The binder covers a largely helical patch on a Tr-type G domain-containing protein from Meloidogyne. The middle of this surface is nonpolar and aromatic, with charged side chains around the rim. All structures and binding effects described here are computed, and none has been measured.

Target sequence: MENTKTTIVVIGHVDAGKSTTISHLIYKLGKYPLKTTMDFKEATGITDPKKLVETICGDCAVLIVDCGTVIDKVDQMYYNMGAMHIAKMNNVKQLIVAFNKMDETEFSEVRFKIIKSEIIEYMEKKNSYKPATVAFVPISGLAGDNIMKPSERMTWFKGWNIKKKEGIINGMTLLEALKTIKDI

Starting binder: GKRPGETDEERRARIKALLFAILDELLARLKAREGEDISEEEARQIGKEVYEDYLDNPDFYDDDGFILYFLLSLQVKKFLRERAARRAQ

A model of the two together, with the target as the first chain:
């Protein structure tokens, strides 16, 4: 039986909550029987430009977006757009966007939709990832909401959809989105 | 992308001008928000490093300046971290 390795690069602006989110994922993934070993690489907070460009590679990128109120919105916008561009140029075939810190927004559907639409506008304007292929997943890394199980505090979220060659795949959580890697 | 009728030399000059315009904006925001001051010579070195990367990898960069902004912001943060480490020793 062959074990294949799936490389997932986690990208995001500094303080976007990457380590808390990664800790939840690593703990839970160790308990699930997957055919693929998932190897997480962290690109969030890297300030050396050459090292960052070299790090943003793999089978899938997970972009952690800070939806909280204290982040420098302009700086994050450029970071996220640049990181997505680098992932695309390095042939990272799949993107997942995790909208983190929903707890700081009182789990606001409006905040999620506004930030999501800004990212989609970039994707379309710059011929980046096609939004139909991207899982847009609201989460709280701190509280664990919608990482492994659907959130009771975001009942307005009815799930994400992604288009693959074999059809549309639906899911709710970040874990479910990670399970779609390699079904291109 | 490259503008209609633009030579490679003209594009390089335009990207260089855009790079330093973005860098000036980043440094002005940094000074206003955090009080950090970066000398004109330090700024030139930061910008030169990103521009040299552009010259080596021109197809990697967009013409709207998103990649320039991204890399310049990282280079400024790296410079400040290294300067702070030197001052603490």
């Amino acid at each position: 039986m062959e074990n294949t390795k799936t490389t997932i690069v986690v990208i995001g602006h500094v303080d976007a909550g990457k380590s808390t989110t990664i800790s939840h994922l690593i703990y839970k993934l160790g308990k699930y029987p997957l055919k693929t070993t998932m190897d997480f690489k962290e690109a969030t907070g890297i300030t050396d430009p050459k090292k960052l460009v070299e790090t943003i590679c793999g089978d899938c990128a997970v972009l952690i977006v800070d939806c909280g109120t204290v982040i420098d919105k302009v700086d994050q916008m450029y970071y996220n757009m640049g990181a997505m561009h680098i992932a695309k140029m390095n042939n990272v075939k799949q993107l997942i966007v995790a909208f983190n810190k929903m707890d700081e927004t009182e789990f606001s559907e409006v905040r999620f939709k506004i930030i999501k639409s800004e990212i989609i506008e970039y994707m379309e304007k710059k011929n980046s990832y096609k939004p139909a292929t991207v899982a847009f997943v609201p989460i709280s890394g701190l509280a664990g909401d919608n990482i492994m199980k659907p959130s009771e505090r975001m009942t307005w979220f009815k799930g994400w959809n992604i288009k693959k060659k074999e059809g549309i795949i639906n899911g709710m959580t970040l874990l479910e989105a990670l399970k779609t890697i390699k079904d291109i | 992308g490259k503008r209609p009728g633009e030579t490679d030399e003209e594009r390089r000059a335009r990207i260089k001008a855009l790079l330093f315009a973005i860098l000036d904006e980043l440094l002005a925001r940094l000074k206003a928000r955090e009080g950090e001051d970066i000398s004109e010579e330090e700024a030139r070195q930061i910008g030169k490093e990103v521009y040299e990367d552009y010259l080596d990898n021109p197809d990697f960069y967009d013409d709207d300046g998103f990649i320039l902004y991204f890399l310049l912001s990282l280079q400024v943060k790296k410079f400040l971290r290294e300067r702070a480490a030197r001052r603490a020793q």

At the start, the binder's third helix makes most of the contact. Its Phe66, Ile67 and Phe70 lie along the target helix that carries Tyr78, Gly82 and Ile86, while Leu71 and Leu74 meet the target's Pro49. Further along, binder Lys77 and Lys78 form salt bridges with target Asp75 and Asp48. Each variant is compared with the template, meaning the best design so far.

## Variant 1: Y69E

With Y69E, in the third helix, the binder is predicted to bind more tightly. Tyr69 rested against the target's Tyr78, and the glutamate keeps that contact while adding a hydrogen bond to it that involves the backbone. Nearby, binder Phe66 gains target Gly82 and His85, and binder Phe70 trades Ala83 for Tyr78. The smaller side chain may let these phenylalanines settle differently against the target helix. Y69E enters the template.

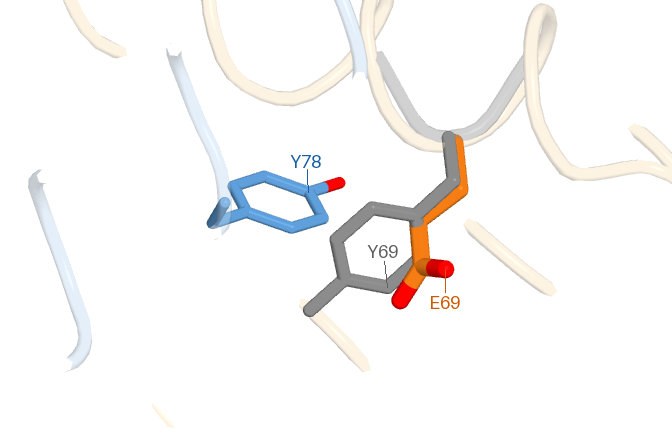
Y69E beside the target's Tyr78, with the old binder laid onto the new pose, the old side chain in gray, the new in orange and the target in blue. Only one of the repeated predictions is pictured each time, with dashes for its possible hydrogen bonds; the text follows the consensus of the predictions, so the two can differ.

## Variant 2: F70D

F70D is predicted to bind far more weakly. Phe70 sits at the center of the interface, among the target's Leu52, Tyr78, Tyr79, Gly82 and Ile86. With aspartate there, the binder has no reliable placement. The likely cost is twofold: a large nonpolar surface is gone, and a carboxylate would have to shed water without a compensating charge.

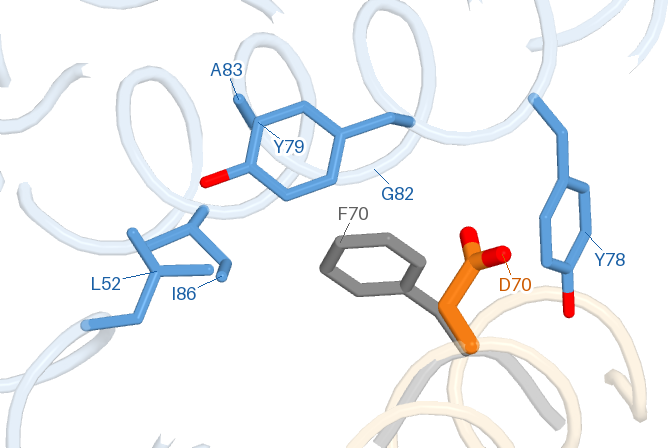
F70D laid onto the template's pose, among target Leu52, Tyr78, Tyr79, Gly82, Ala83 and Ile86.

## Variant 3: K78H

Histidine in place of binder Lys78, K78H, gives much weaker predicted binding. The lysine lies against the target's Asp48 and forms a salt bridge with it, whereas the variant's position on the target is uncertain. Histidine is shorter and mostly neutral at physiological pH, so it probably cannot sustain the pairing.

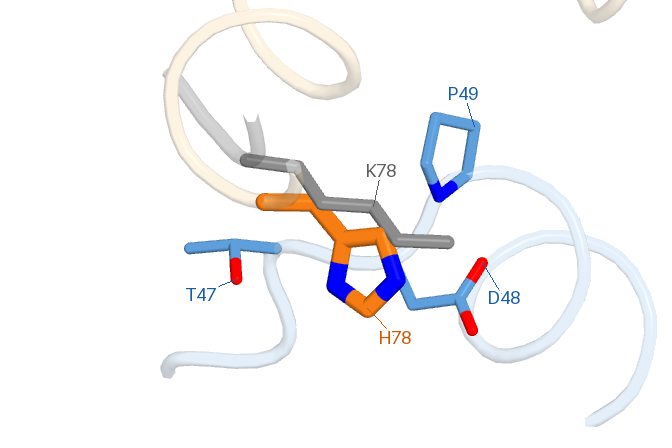
K78H near target Thr47, Asp48 and Pro49.

## Variant 4: F70H

The F70H variant is also predicted to bind far more weakly. No dependable arrangement replaces the phenylalanine's contacts with target Leu52, Ile86 and the tyrosines. Histidine keeps an aromatic ring, but a smaller one whose nitrogens need hydrogen-bond partners. Aromaticity alone seems insufficient in this greasy pocket.

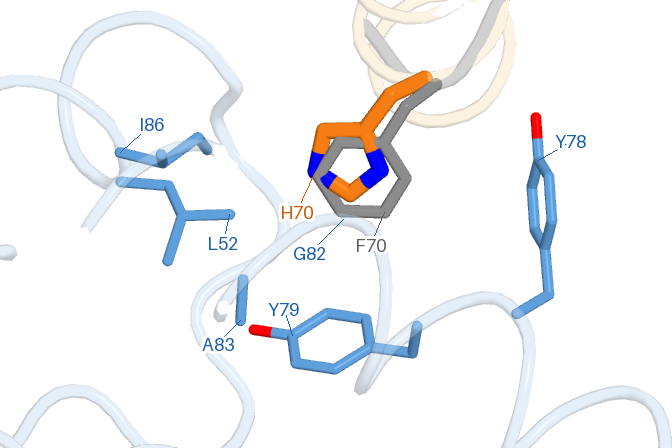
F70H laid onto the template's pose, with target Leu52, Tyr78, Tyr79, Gly82, Ala83 and Ile86.

## Variant 5: G47A

G47A leaves predicted binding essentially unchanged. This position in the binder's second helix makes no lasting contact with the target as either glycine or alanine. Alanine generally suits a helix better, but no benefit shows here, and the template keeps glycine.

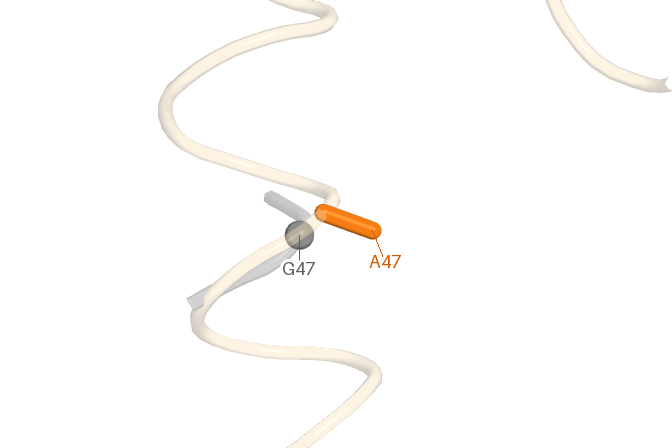
G47A, with no target residue close enough to be drawn.

## Variant 6: F60D

Predicted binding becomes far weaker with F60D. In this template, Phe60 reaches from a binder loop to the target's Val53, Ile86 and Met89, and the aspartate variant cannot be placed with confidence. Those target side chains are all nonpolar, so a short, charged residue is presumably a poor substitute for the ring that covered them.

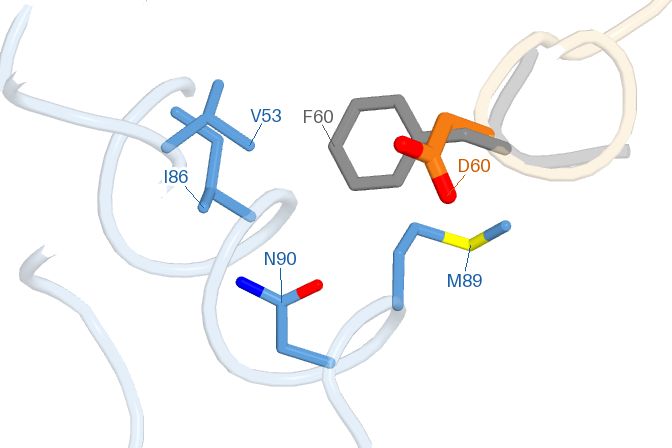
F60D laid onto the template's pose, near target Val53, Ile86, Met89 and Asn90.

## Variant 7: K78Q

With K78Q, the binder is predicted to bind much more weakly. Glutamine can donate hydrogen bonds but has no charge to offer the target's Asp48, and the modelled complex becomes unreliable. Taken with the histidine result, this suggests that lysine's positive charge, perhaps together with its reach, matters more than polarity alone.

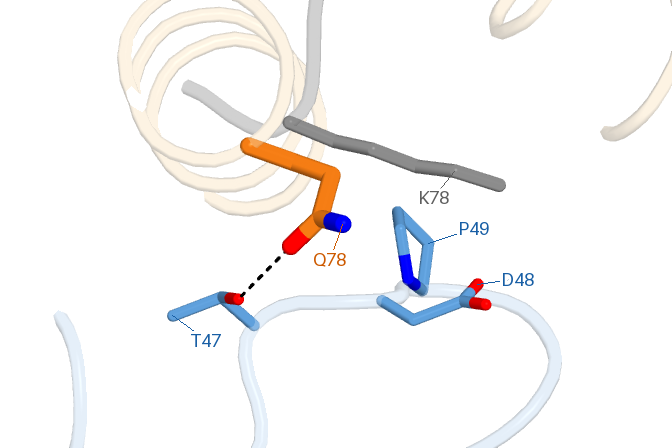
K78Q beside target Thr47, Asp48 and Pro49.

## Variant 8: L18R

L18R, in the binder's first helix, is predicted to tighten binding. Neither the leucine nor the arginine touches the target consistently. Elsewhere, binder Ile67 gains contact with target Ile86, while Glu69 loses its hydrogen bond and most of its contact with Tyr78. These shifts do not clearly explain the gain, which is probably indirect. The template now carries Y69E/L18R.

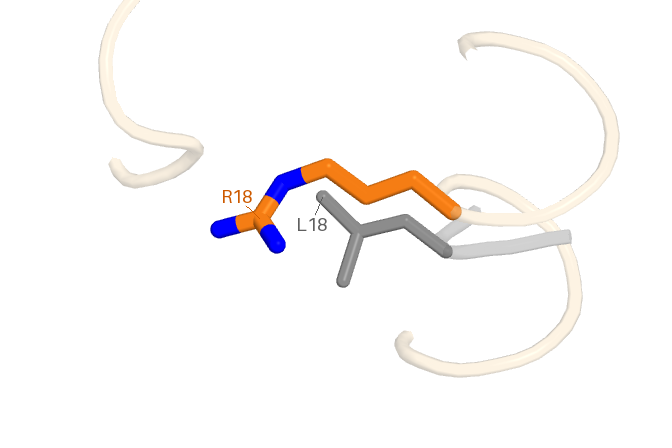
L18R, with no target residue near enough to be drawn.

## Variant 9: E69Y

Restoring the original tyrosine with E69Y is predicted to weaken binding greatly. Glu69 only grazes the target's Tyr78 in this template, yet the tyrosine variant has no well-defined binding position. So slight a contact cannot readily account for the loss. The effect may instead involve how the surrounding helix sits on the target.

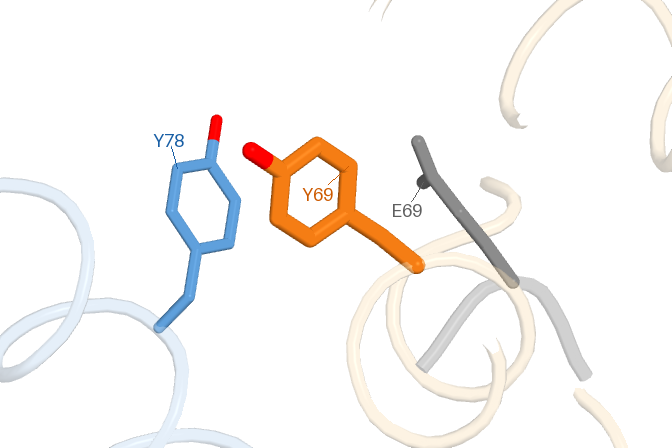
E69Y next to the target's Tyr78.

## Variant 10: L27E

The L27E variant is predicted to bind far more tightly. Position 27, in the first helix, has no persistent target contact before or after, but the interface around that helix changes. Binder Arg12 now meets target Asn91, Lys16 meets Val53, and Leu19 meets Met89. Meanwhile, binder Phe60 leaves Val53 and Ile86, and binder Asp53 leaves target Lys50.

The first helix thus appears to take over ground that the loop held. Replacing leucine with a charged residue may favor this arrangement, although the contacts do not show how. The template becomes Y69E/L18R/L27E.

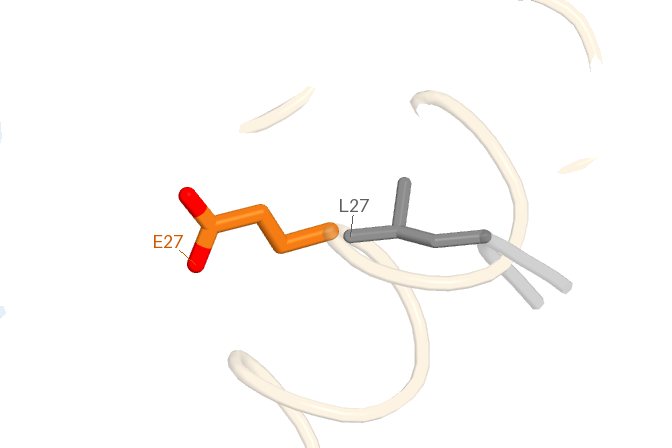
L27E with the old binder laid onto the new pose, and no target residue close enough to be drawn.

## Variant 11: K16R

K16R makes no appreciable difference to predicted binding. Arginine lies against the target's Val53 just as lysine did, and binder Ile67 loses its contact with Ile86. Either residue can probably offer valine the nonpolar stretch of a long side chain. Lysine stays.

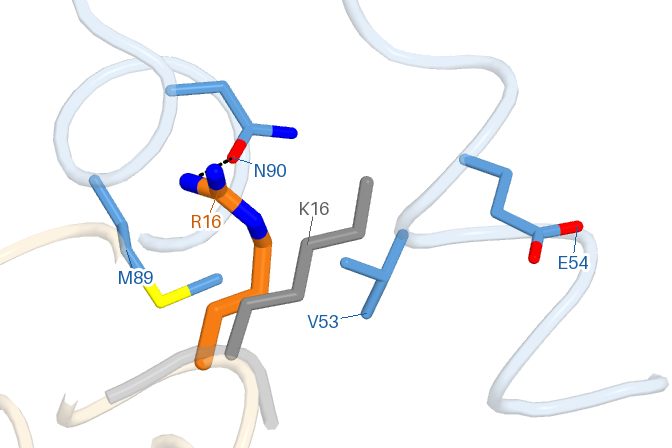
K16R near target Val53, Glu54, Met89 and Asn90.

## Variant 12: F70W

Enlarging the ring with F70W is predicted to make the binder bind more weakly. Tryptophan keeps the target's Leu52, Tyr78, Tyr79 and Gly82 but loses Ile86. Its neighbors shift too: binder Phe66 loses His85, Ile67 trades Met89 for Gly82, and Asp64 gains a hydrogen bond to His85. The pocket seems to accept the bulkier indole only by disturbing the fit around it.

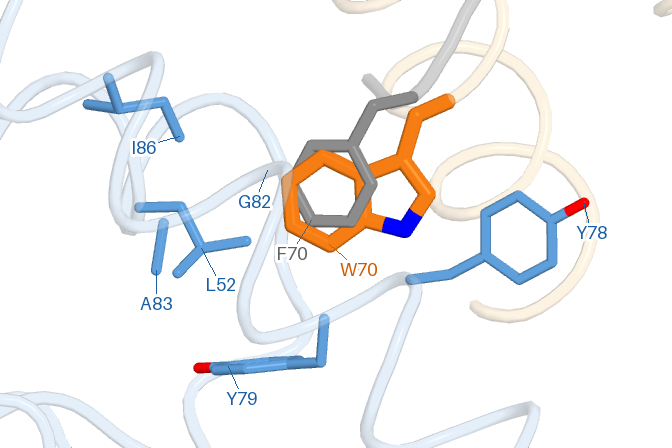
F70W among target Leu52, Tyr78, Tyr79, Gly82, Ala83 and Ile86.

## Variant 13: G47A

On the present template, G47A is again predicted to bind about equally well. Binder position 47 remains out of steady contact, and the loss of Ile67's contact with target Ile86 has no evident cost. The substitution is not kept.

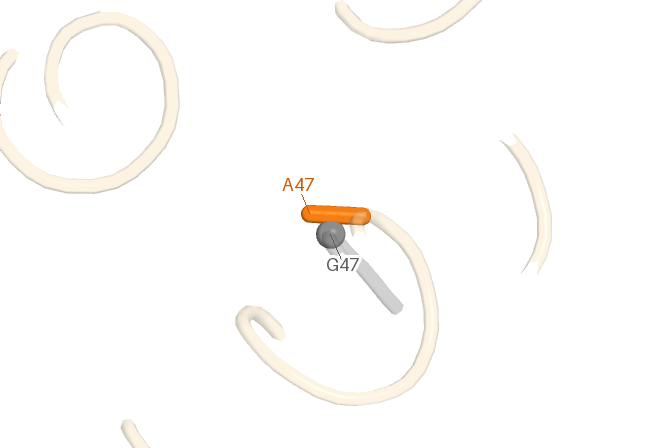
G47A on this template, with no target residue in drawing range.

## Variant 14: I67R

Far weaker binding is predicted for I67R. Ile67, in the third helix, nestles against the target's His85, Ile86 and Met89, and with arginine no trustworthy pose emerges. A long, charged side chain is probably hard to accommodate in this mostly nonpolar spot, where none of those neighbors offers a negative charge.

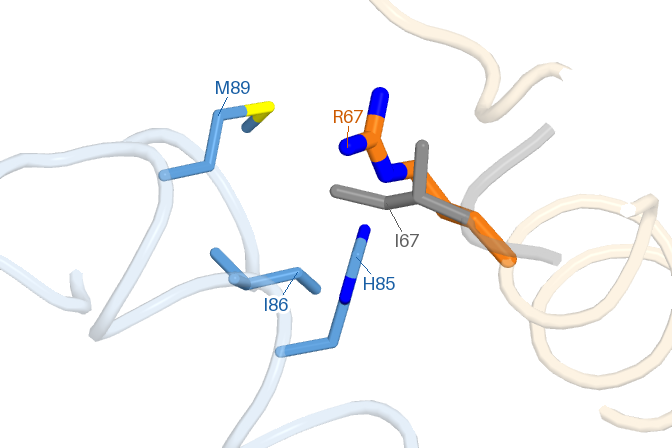
I67R beside target His85, Ile86 and Met89.

## Variant 15: E69Y

Tried with L27E present, E69Y leaves predicted binding about the same. Tyrosine rests against the target's Tyr78, which glutamate only brushed. Binder Ser73 gains a hydrogen bond to Tyr78, and Ile67 loses Ile86. The same substitution was very costly before L27E, so the preference at position 69 depends on the rest of the binder, perhaps fading once the first helix lends more support. Glutamate is retained.

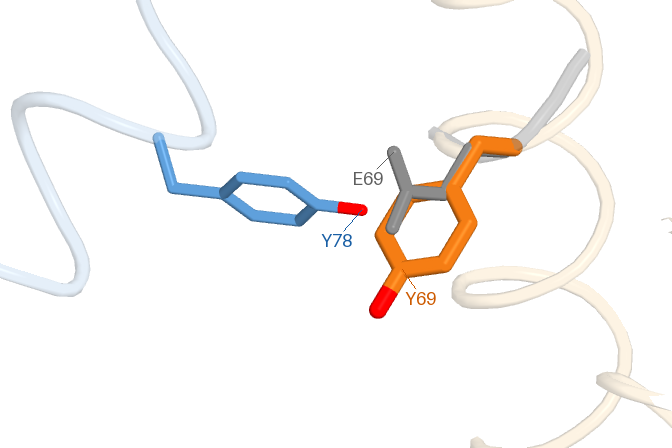
E69Y on this template, beside the target's Tyr78.

## What the target wants

The best design is variant 10, Y69E/L18R/L27E, which is predicted to bind far more tightly than the start and has a confidently modelled interface.

Final binder: GKRPGETDEERRARIKARLFAILDELEARLKAREGEDISEEEARQIGKEVYEDYLDNPDFYDDDGFILEFLLSLQVKKFLRERAARRAQ

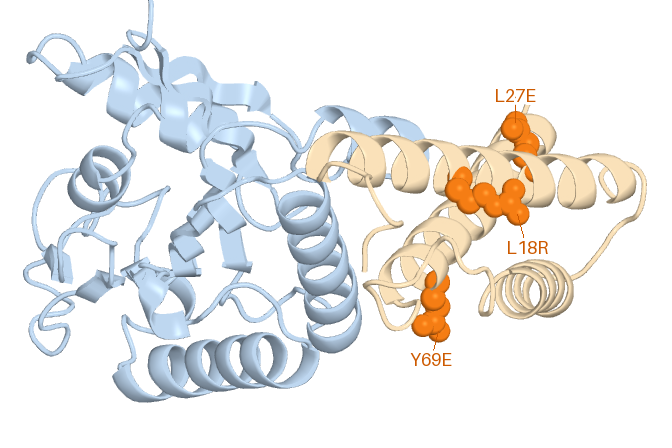
The whole final complex, with the target in pale blue, the binder in pale orange and the side chains that differ from the start as orange spheres.

The predictions favor a nonpolar center on the binder's third helix. Position 70 does best with phenylalanine between target Leu52, the tyrosines and Ile86, with tryptophan worse and histidine or aspartate much worse. Position 67 favors isoleucine over arginine against His85, Ile86 and Met89. At the rim, position 78 favors lysine opposite target Asp48, and neither histidine nor glutamine replaces it.

Other binder contacts are modelled but were not varied. Phe66 covers target Tyr78 and Met81, Leu71 and Leu74 cover Pro49, Lys77 pairs with Asp75, and Arg81 hydrogen-bonds to Thr47. From the first helix, Leu19, Phe20 and Leu23 cover Met89, Val53 and Pro49, while Asp24 pairs with Lys50.

The predictions also favor charged residues over leucine at binder positions 18 and 27, although neither contacts the target steadily. Positions 16, 47 and, in the final setting, 69 tolerate the alternatives tried. What they disfavor is removing the charge opposite Asp48, overfilling the central pocket, or putting charged groups in place of the hydrophobic side chains that cover the target's nonpolar patch, including Phe60 while its loop lies there.